# Substitutions in a minibinder against a Butyrivibrio hydrolase

The target is UDP-2,4-diacetamido-2,4,6-trideoxy-beta-L-altropyranose hydrolase from Butyrivibrio.

Target sequence: MGKKIWIKANGNGIIATGHIRRCMTIAQELKSLGAEVEFVLSDEDSANLLQTLSDEEDIQYDARILHTVFSEPMQDIEILEEMIADEKPDFYLMDSYFLKEDYFDVINDIIKKNNLSTKTGFIDDLYKFDYPVDLVVNYDIEIPKDFYSAPHKLLGAKYAPLRKQFEGIDYDVIPIAKRAFLSAGGTDPYHIVGSLLKEVYENDGPCRKIPDFMLFTCDVIVGALFEEDYVKELKELAAKYPAITLHESTPDMAGLMKSCDFAVTAGGTTLYELCAVGVPTVVYSMADNQVEFVKAFDKSGAVKYAGDLREDDRIVQRIVAWGIAAIDNQEFRKKMSDKARKLVDGGGANKIARAILEII

Starting minibinder: SSSSFSGLSPAERERERQKLVLILRAYLFVFEPEDMEVMVAQMRKLIRDLKELDPALAKEFSEQVEKLVEEAQ

Every structure and binding effect described here is computed rather than measured.

## 1. L22I, Y27E, E32Q

Together, L22I, Y27E and E32Q are predicted to weaken binding greatly against the starting design, our first reference. In binder helix 2, Ile22 keeps leucine's partners, but Glu27 loses tyrosine's hydrogen bonds to the target's Ala325 backbone and Asn329. Salt bridges from binder Glu32 to target Lys304 and from binder Lys19 to target Asp328 also disappear. These polar losses may add up, though no single substitution can be blamed.

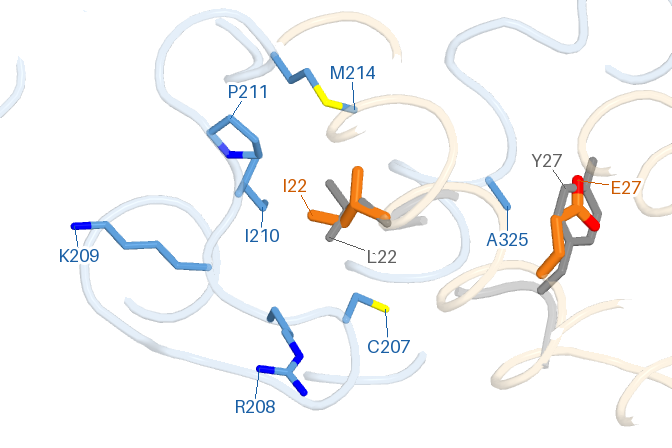
L22I and Y27E near target Ile210, Met214 and Ala325, with old side chains gray, new ones orange and target residues blue. Here and below, any dashes link polar atoms that lie close in one sampled model; the description keeps to bonds found in a majority of the models.

## 2. R15Q, V38T

The pair R15Q and V38T gives a predicted gain and becomes the reference. In helix 2, Gln15 rests against target Phe213 as arginine did, while position 38 in helix 3 has no lasting target contact as either valine or threonine. The contacts do not explain the improvement.

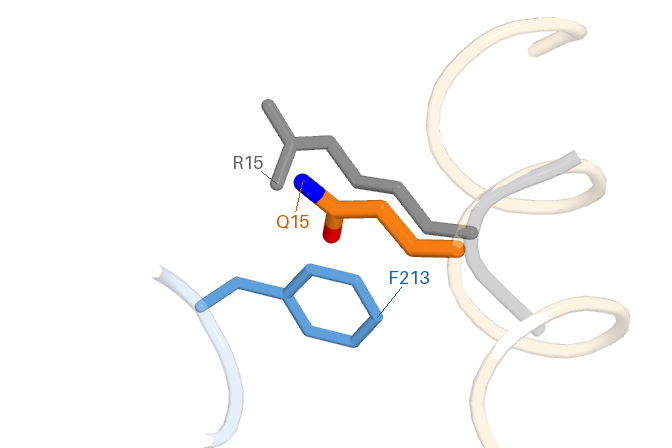
R15Q beside target Phe213.

## 3. F29Y, D35E, M39F

Combining F29Y, D35E and M39F is expected to hurt. Tyr29 keeps the helix 2 ring's contacts and adds a hydrogen bond to target Arg314, loop residue Glu35 preserves the salt bridge to target Lys304, and Phe39 in helix 3 meets target Trp322 more fully than methionine did. However, binder Val30 loses target Arg318, so the larger side chains may disturb the neighboring fit.

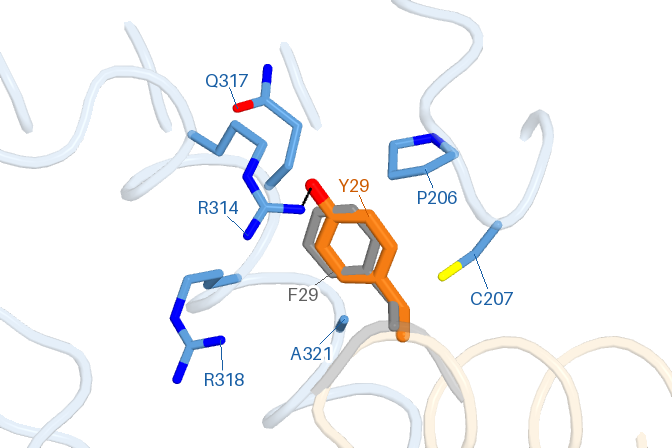
F29Y among target Pro206, Arg314, Gln317 and Arg318.

## 4. L22I, F29Y, V30I

With L22I, F29Y and V30I, predicted binding is essentially unchanged, and the reference stays. Ile22 trades target Cys207 and Ile210 for Pro211, Tyr29 loses target Arg314, and Ile30 keeps target Ala321 and Trp322 but not Arg318. This face of helix 2 seems to tolerate similar, largely hydrophobic side chains, although opposing effects could be cancelling.

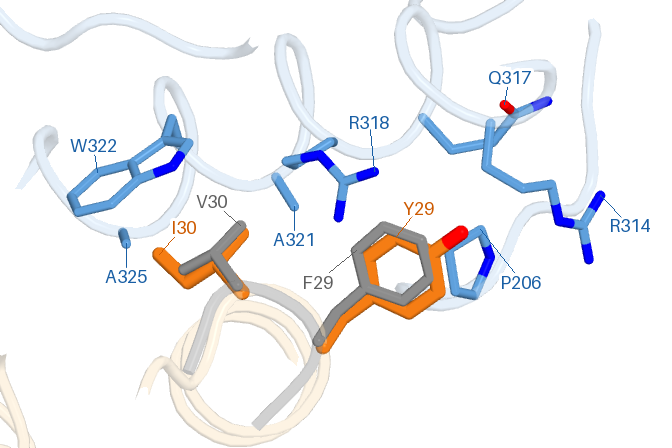
F29Y and V30I near target Pro206, Ala321 and Trp322.

## 5. F29Q, V30Y

F29Q with V30Y produces a large predicted loss. Gln29 gives up most of the surface that phenylalanine covered, and Tyr30 takes over target Gln317, Arg318 and Ala321 while leaving Trp322. Binder Glu32 also switches its salt bridge from target Lys304 to Arg318. A ring one position along the helix apparently cannot stand in for the original pair.

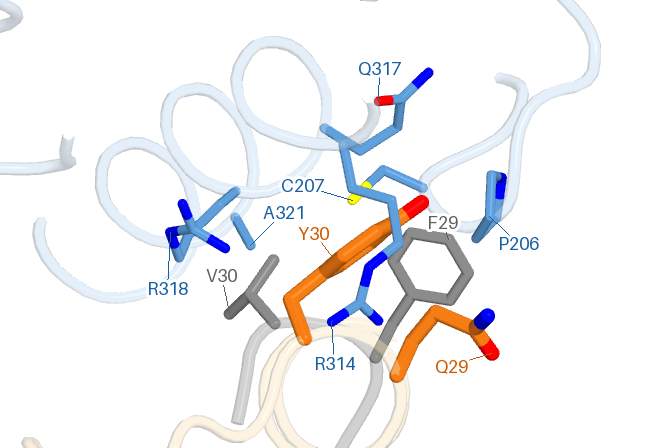
V30Y and F29Q near target Pro206, Gln317 and Arg318, with the old binder overlaid on the new pose.

## 6. K19W, A26Y, Y27R

The variant carrying K19W, A26Y and Y27R is much less likely to bind, by the model, and has no reliable placement on the target. In the reference, Lys19 pairs with target Asp328, Ala26 sits against target Ala321 and Ile324, and Tyr27 hydrogen bonds to the target nearby. Tyrosine may be too bulky for alanine's space, but there are no dependable new contacts to confirm it.

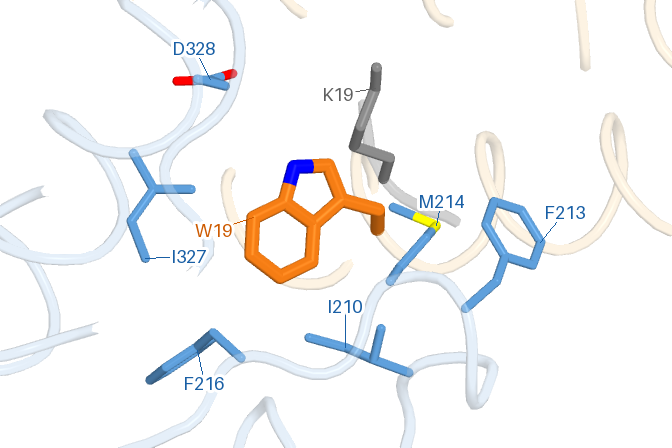
K19W with target Phe213, Met214 and Asp328.

## 7. F29Y, E32M

Pairing F29Y with E32M is predicted to weaken binding. Tyr29 loses target Arg314, and Met32 in the binder loop only grazes target Lys304, where glutamate formed a salt bridge. Since F29Y is tolerated in variant 4, the missing charge pair is the likelier cause, though it is not tested alone.

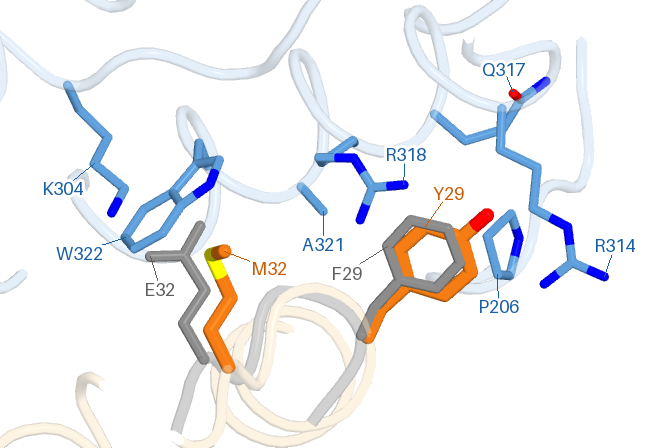
F29Y and E32M near target Lys304, Arg314 and Arg318.

## 8. K19Y, A26S, Y27W

K19Y, A26S and Y27W add up to a predicted loss. Tyr19 replaces the salt bridge to target Asp328 with a hydrogen bond, while Ser26 keeps alanine's partners. Trp27 retains the bond to the target's Ala325 backbone and reaches Phe332, but no longer bonds to Asn329. Binder Gln15 and Gln18 lose target Phe213, and binder Leu22 loses target Met214, suggesting that helix 2 sits less snugly.

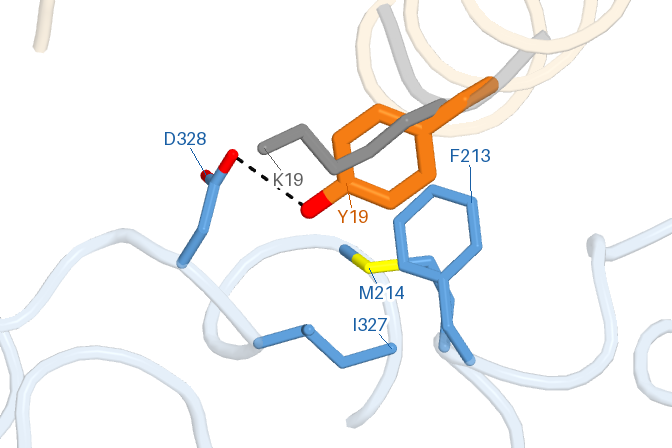
K19Y beside target Met214 and Asp328.

## 9. R25I, Q42N

Introducing R25I and Q42N is expected to hurt badly, and the binder's position becomes uncertain. In the reference, Arg25 in helix 2 lies against target Arg208 despite their shared positive charge, and Gln42 in helix 3 just brushes target Asn329. Removing a like-charge pair looks attractive on paper, and these contacts do not account for the result.

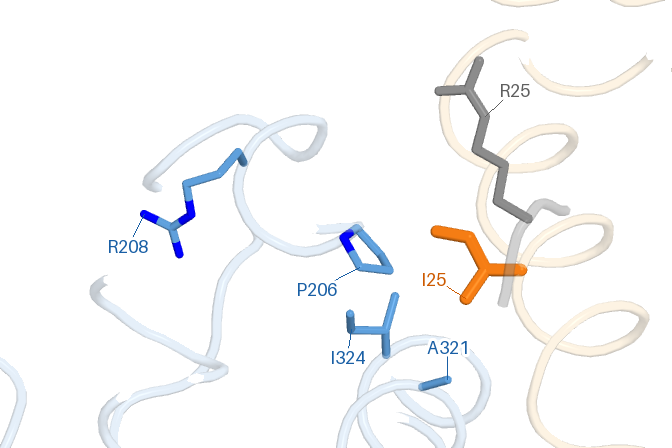
R25I near target Pro206 and Arg208.

## 10. A26E, E32D

A26E plus E32D makes the binder far less likely to bind, by the model, with no trustworthy bound arrangement. Glutamate at 26 would put a longer, charged side chain against the target's nonpolar Ala321 and Ile324, which fits the crowding suspected in variant 6. Asp32 keeps its charge but has less reach toward target Lys304, and may contribute too.

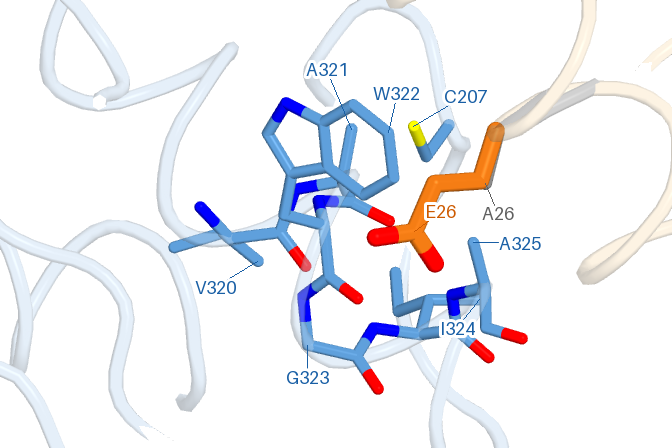
A26E near target Ala321, Ile324 and Ala325, with the variant overlaid on the earlier design's pose.

## 11. K19W, R25E, Q42Y

For K19W, R25E and Q42Y, the predicted loss is large. The binder docks differently, with Trp19 against target Cys207, Gln317, Val320, Ala321 and Ile324 instead of lysine's partners, Met214 and Asp328. Neither Glu25 nor Tyr42 holds a consistent contact, so reversing the charge at 25 yields no salt bridge to target Arg208.

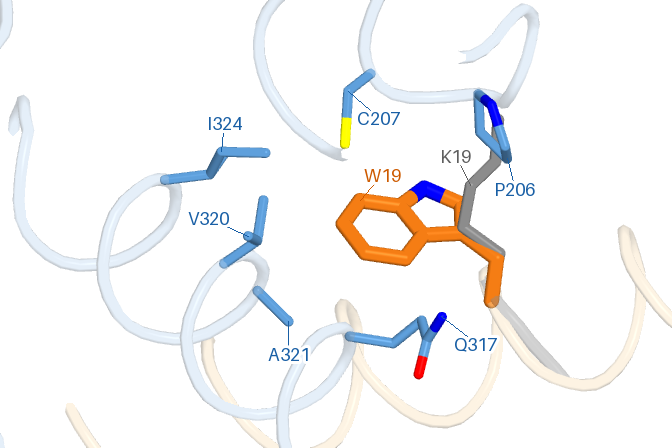
K19W among target Cys207, Val320 and Ile324, with the old binder overlaid on the new pose.

## 12. Y27S, F29D, V30F

Y27S, F29D and V30F are predicted to weaken binding sharply. Ser27 hardly reaches target Ala325, Asp29 abandons the patch that phenylalanine covered, and Phe30 keeps only target Trp322. The binder shifts, gaining contacts with target Glu331 and Phe332 but losing the salt bridge to target Asp328. As in variant 5, removing the ring at 29 is a plausible contributor.

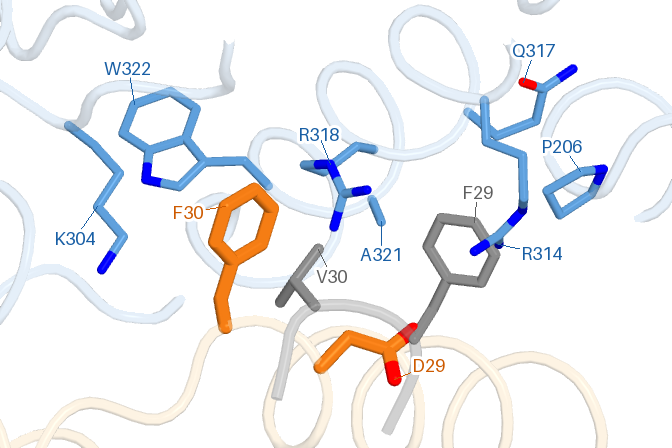
V30F and F29D near target Arg314, Arg318 and Trp322.

## 13. Q18A, Y27N, Q42H

Q18A, Y27N and Q42H are predicted to strengthen binding, and all three join R15Q and V38T in the reference. Ala18 lets go of target Phe213, and Asn27 touches target Ala325 without tyrosine's hydrogen bonds, so those bonds appear dispensable here. In helix 3, His42 lies against target Asp328 and Asn329 and hydrogen bonds to the former, where glutamine made only a glancing contact with Asn329.

The binder also shifts, bringing its Leu22 and Ile23 onto target Phe213, while its Lys19 changes salt-bridge partner from target Asp328 to Asp212. The gain may come from this reseating as a whole.

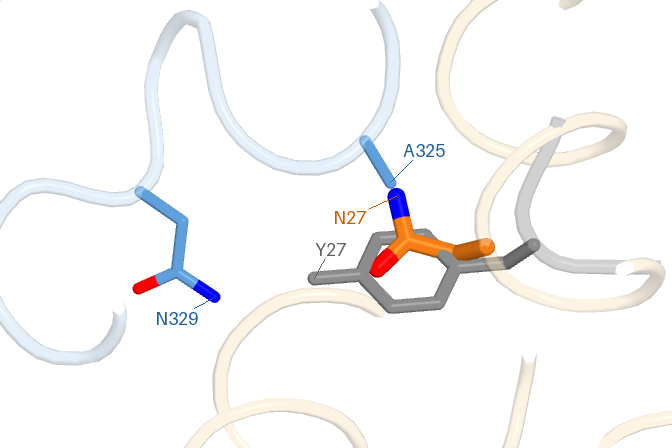
Y27N beside target Ala325 and Asn329.

## 14. S4D, I23T, M39F

S4D, I23T and M39F bring a large predicted loss against the updated reference. Position 4 in helix 1 stays out of contact. Ile23 spanned target Phe213, Ile324 and Asp328, whereas the smaller, more polar threonine only skims the surface. Phe39 loses methionine's contact with target Phe332, and binder Leu22 leaves target Pro206 and Phe213. Poorer hydrophobic packing along helices 2 and 3 is a likely explanation.

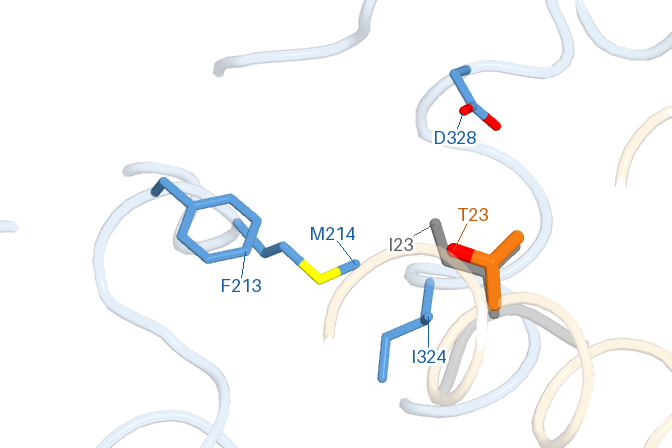
I23T near target Phe213, Ile324 and Asp328.

## 15. Q15D, K19V, E34L

The combination of Q15D, K19V and E34L is expected to hurt considerably. Asp15 loses target Pro211. Val19 touches target Pro211 and Met214 but cannot replace lysine's salt bridge to Asp212, and Leu34 in the loop gives up the one to target Lys304. Losing charge pairs at two separate sites probably outweighs the new nonpolar contacts.

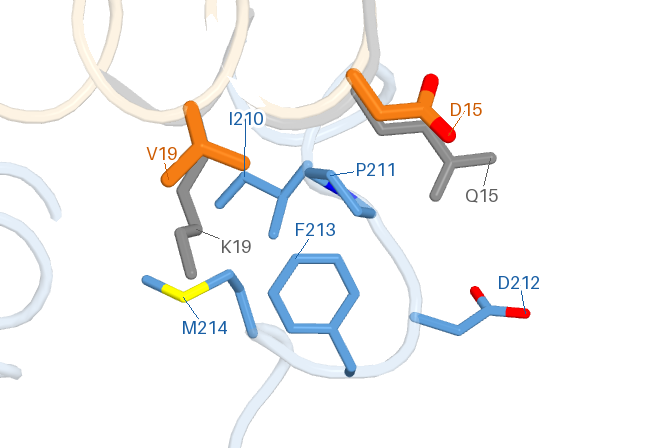
K19V and Q15D near target Pro211, Asp212 and Phe213.

## 16. L22D, F29K, E34Y

With L22D, F29K and E34Y, the design is much less likely to bind, by the model. Asp22 finds a salt bridge to target Lys209 but loses leucine's contacts with Pro206, Phe213 and Ile324. Lys29 puts positive charge beside target Arg314, and Tyr34 exchanges the salt bridge to target Lys304 for a hydrogen bond to Asp298. The new polar contacts seem poor compensation for the lost hydrophobic ones.

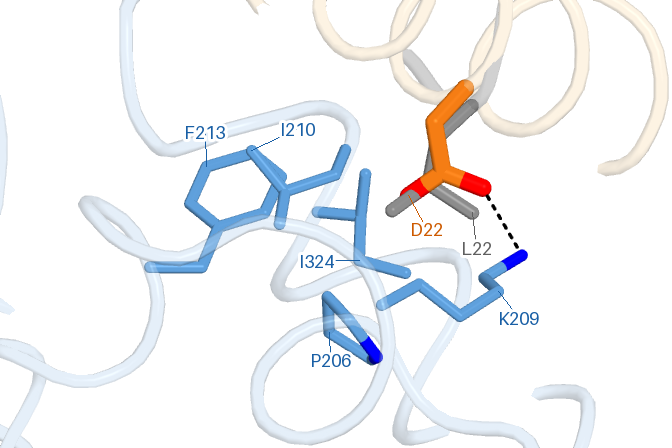
L22D among target Lys209, Ile210 and Phe213.

## 17. A18W, V30K, H42P

A18W, V30K and H42P are predicted to weaken binding severely, leaving no dependable model of the complex. Tryptophan adds bulk where alanine lightly met target Ile210, and lysine brings charge to valine's site on target Ala321 and Trp322. Proline removes histidine's hydrogen bond to target Asp328 and may distort helix 3. Any of these could be responsible.

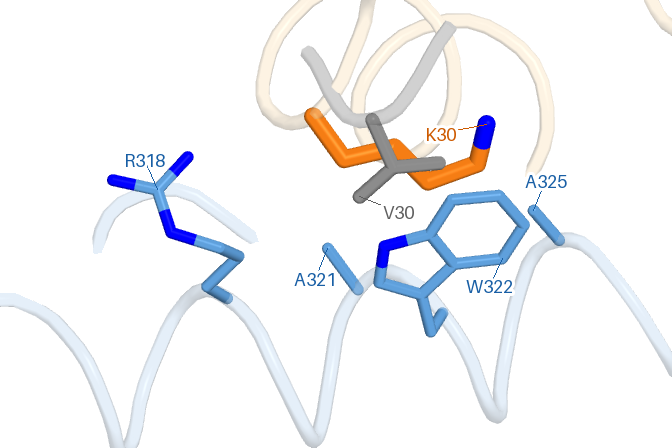
V30K near target Ala321 and Trp322.

## What the predictions favor

The best design overall is variant 13, which carries R15Q, Q18A, Y27N, V38T and Q42H. Its interface is modelled with confidence, and it represents a large predicted gain over the start.

Final sequence: SSSSFSGLSPAEREQERAKLVLILRANLFVFEPEDMETMVAHMRKLIRDLKELDPALAKEFSEQVEKLVEEAQ

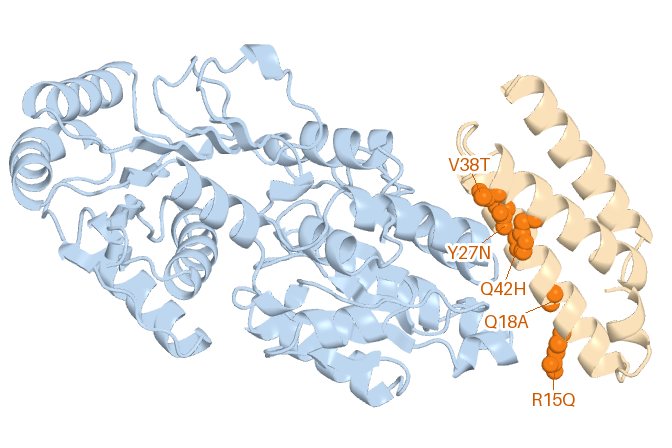
The final complex, with the target pale blue, the binder pale orange and side chains that differ from the start as orange spheres.

The predictions favor a hydrophobic face on binder helix 2. Aliphatic Leu22 and Ile23 cover target Phe213 and Ile324, and small Ala26 fits against target Ala321, Ile324 and Ala325. An aromatic ring at 29 lies along target Arg314 and Arg318, while a compact, branched residue at 30 meets target Ala321 and Trp322.

Around that face, they favor complementary charges: binder Lys19 for target Asp212, acidic loop residues 32, 34 and 35 for target Lys304, and binder Glu37 for target Lys335. In helix 3, Thr38 and Met39 contact target Phe332, and His42 hydrogen bonds to target Asp328.

Because every variant changes several residues, rules for single positions remain inferences. With that caution, the predictions argue against bulk at 26, polar or charged replacements for the hydrophobic residues at 22, 23, 29 and 30, aromatic rings at 19, 30 or 39, and removing the binder's salt bridges to the target.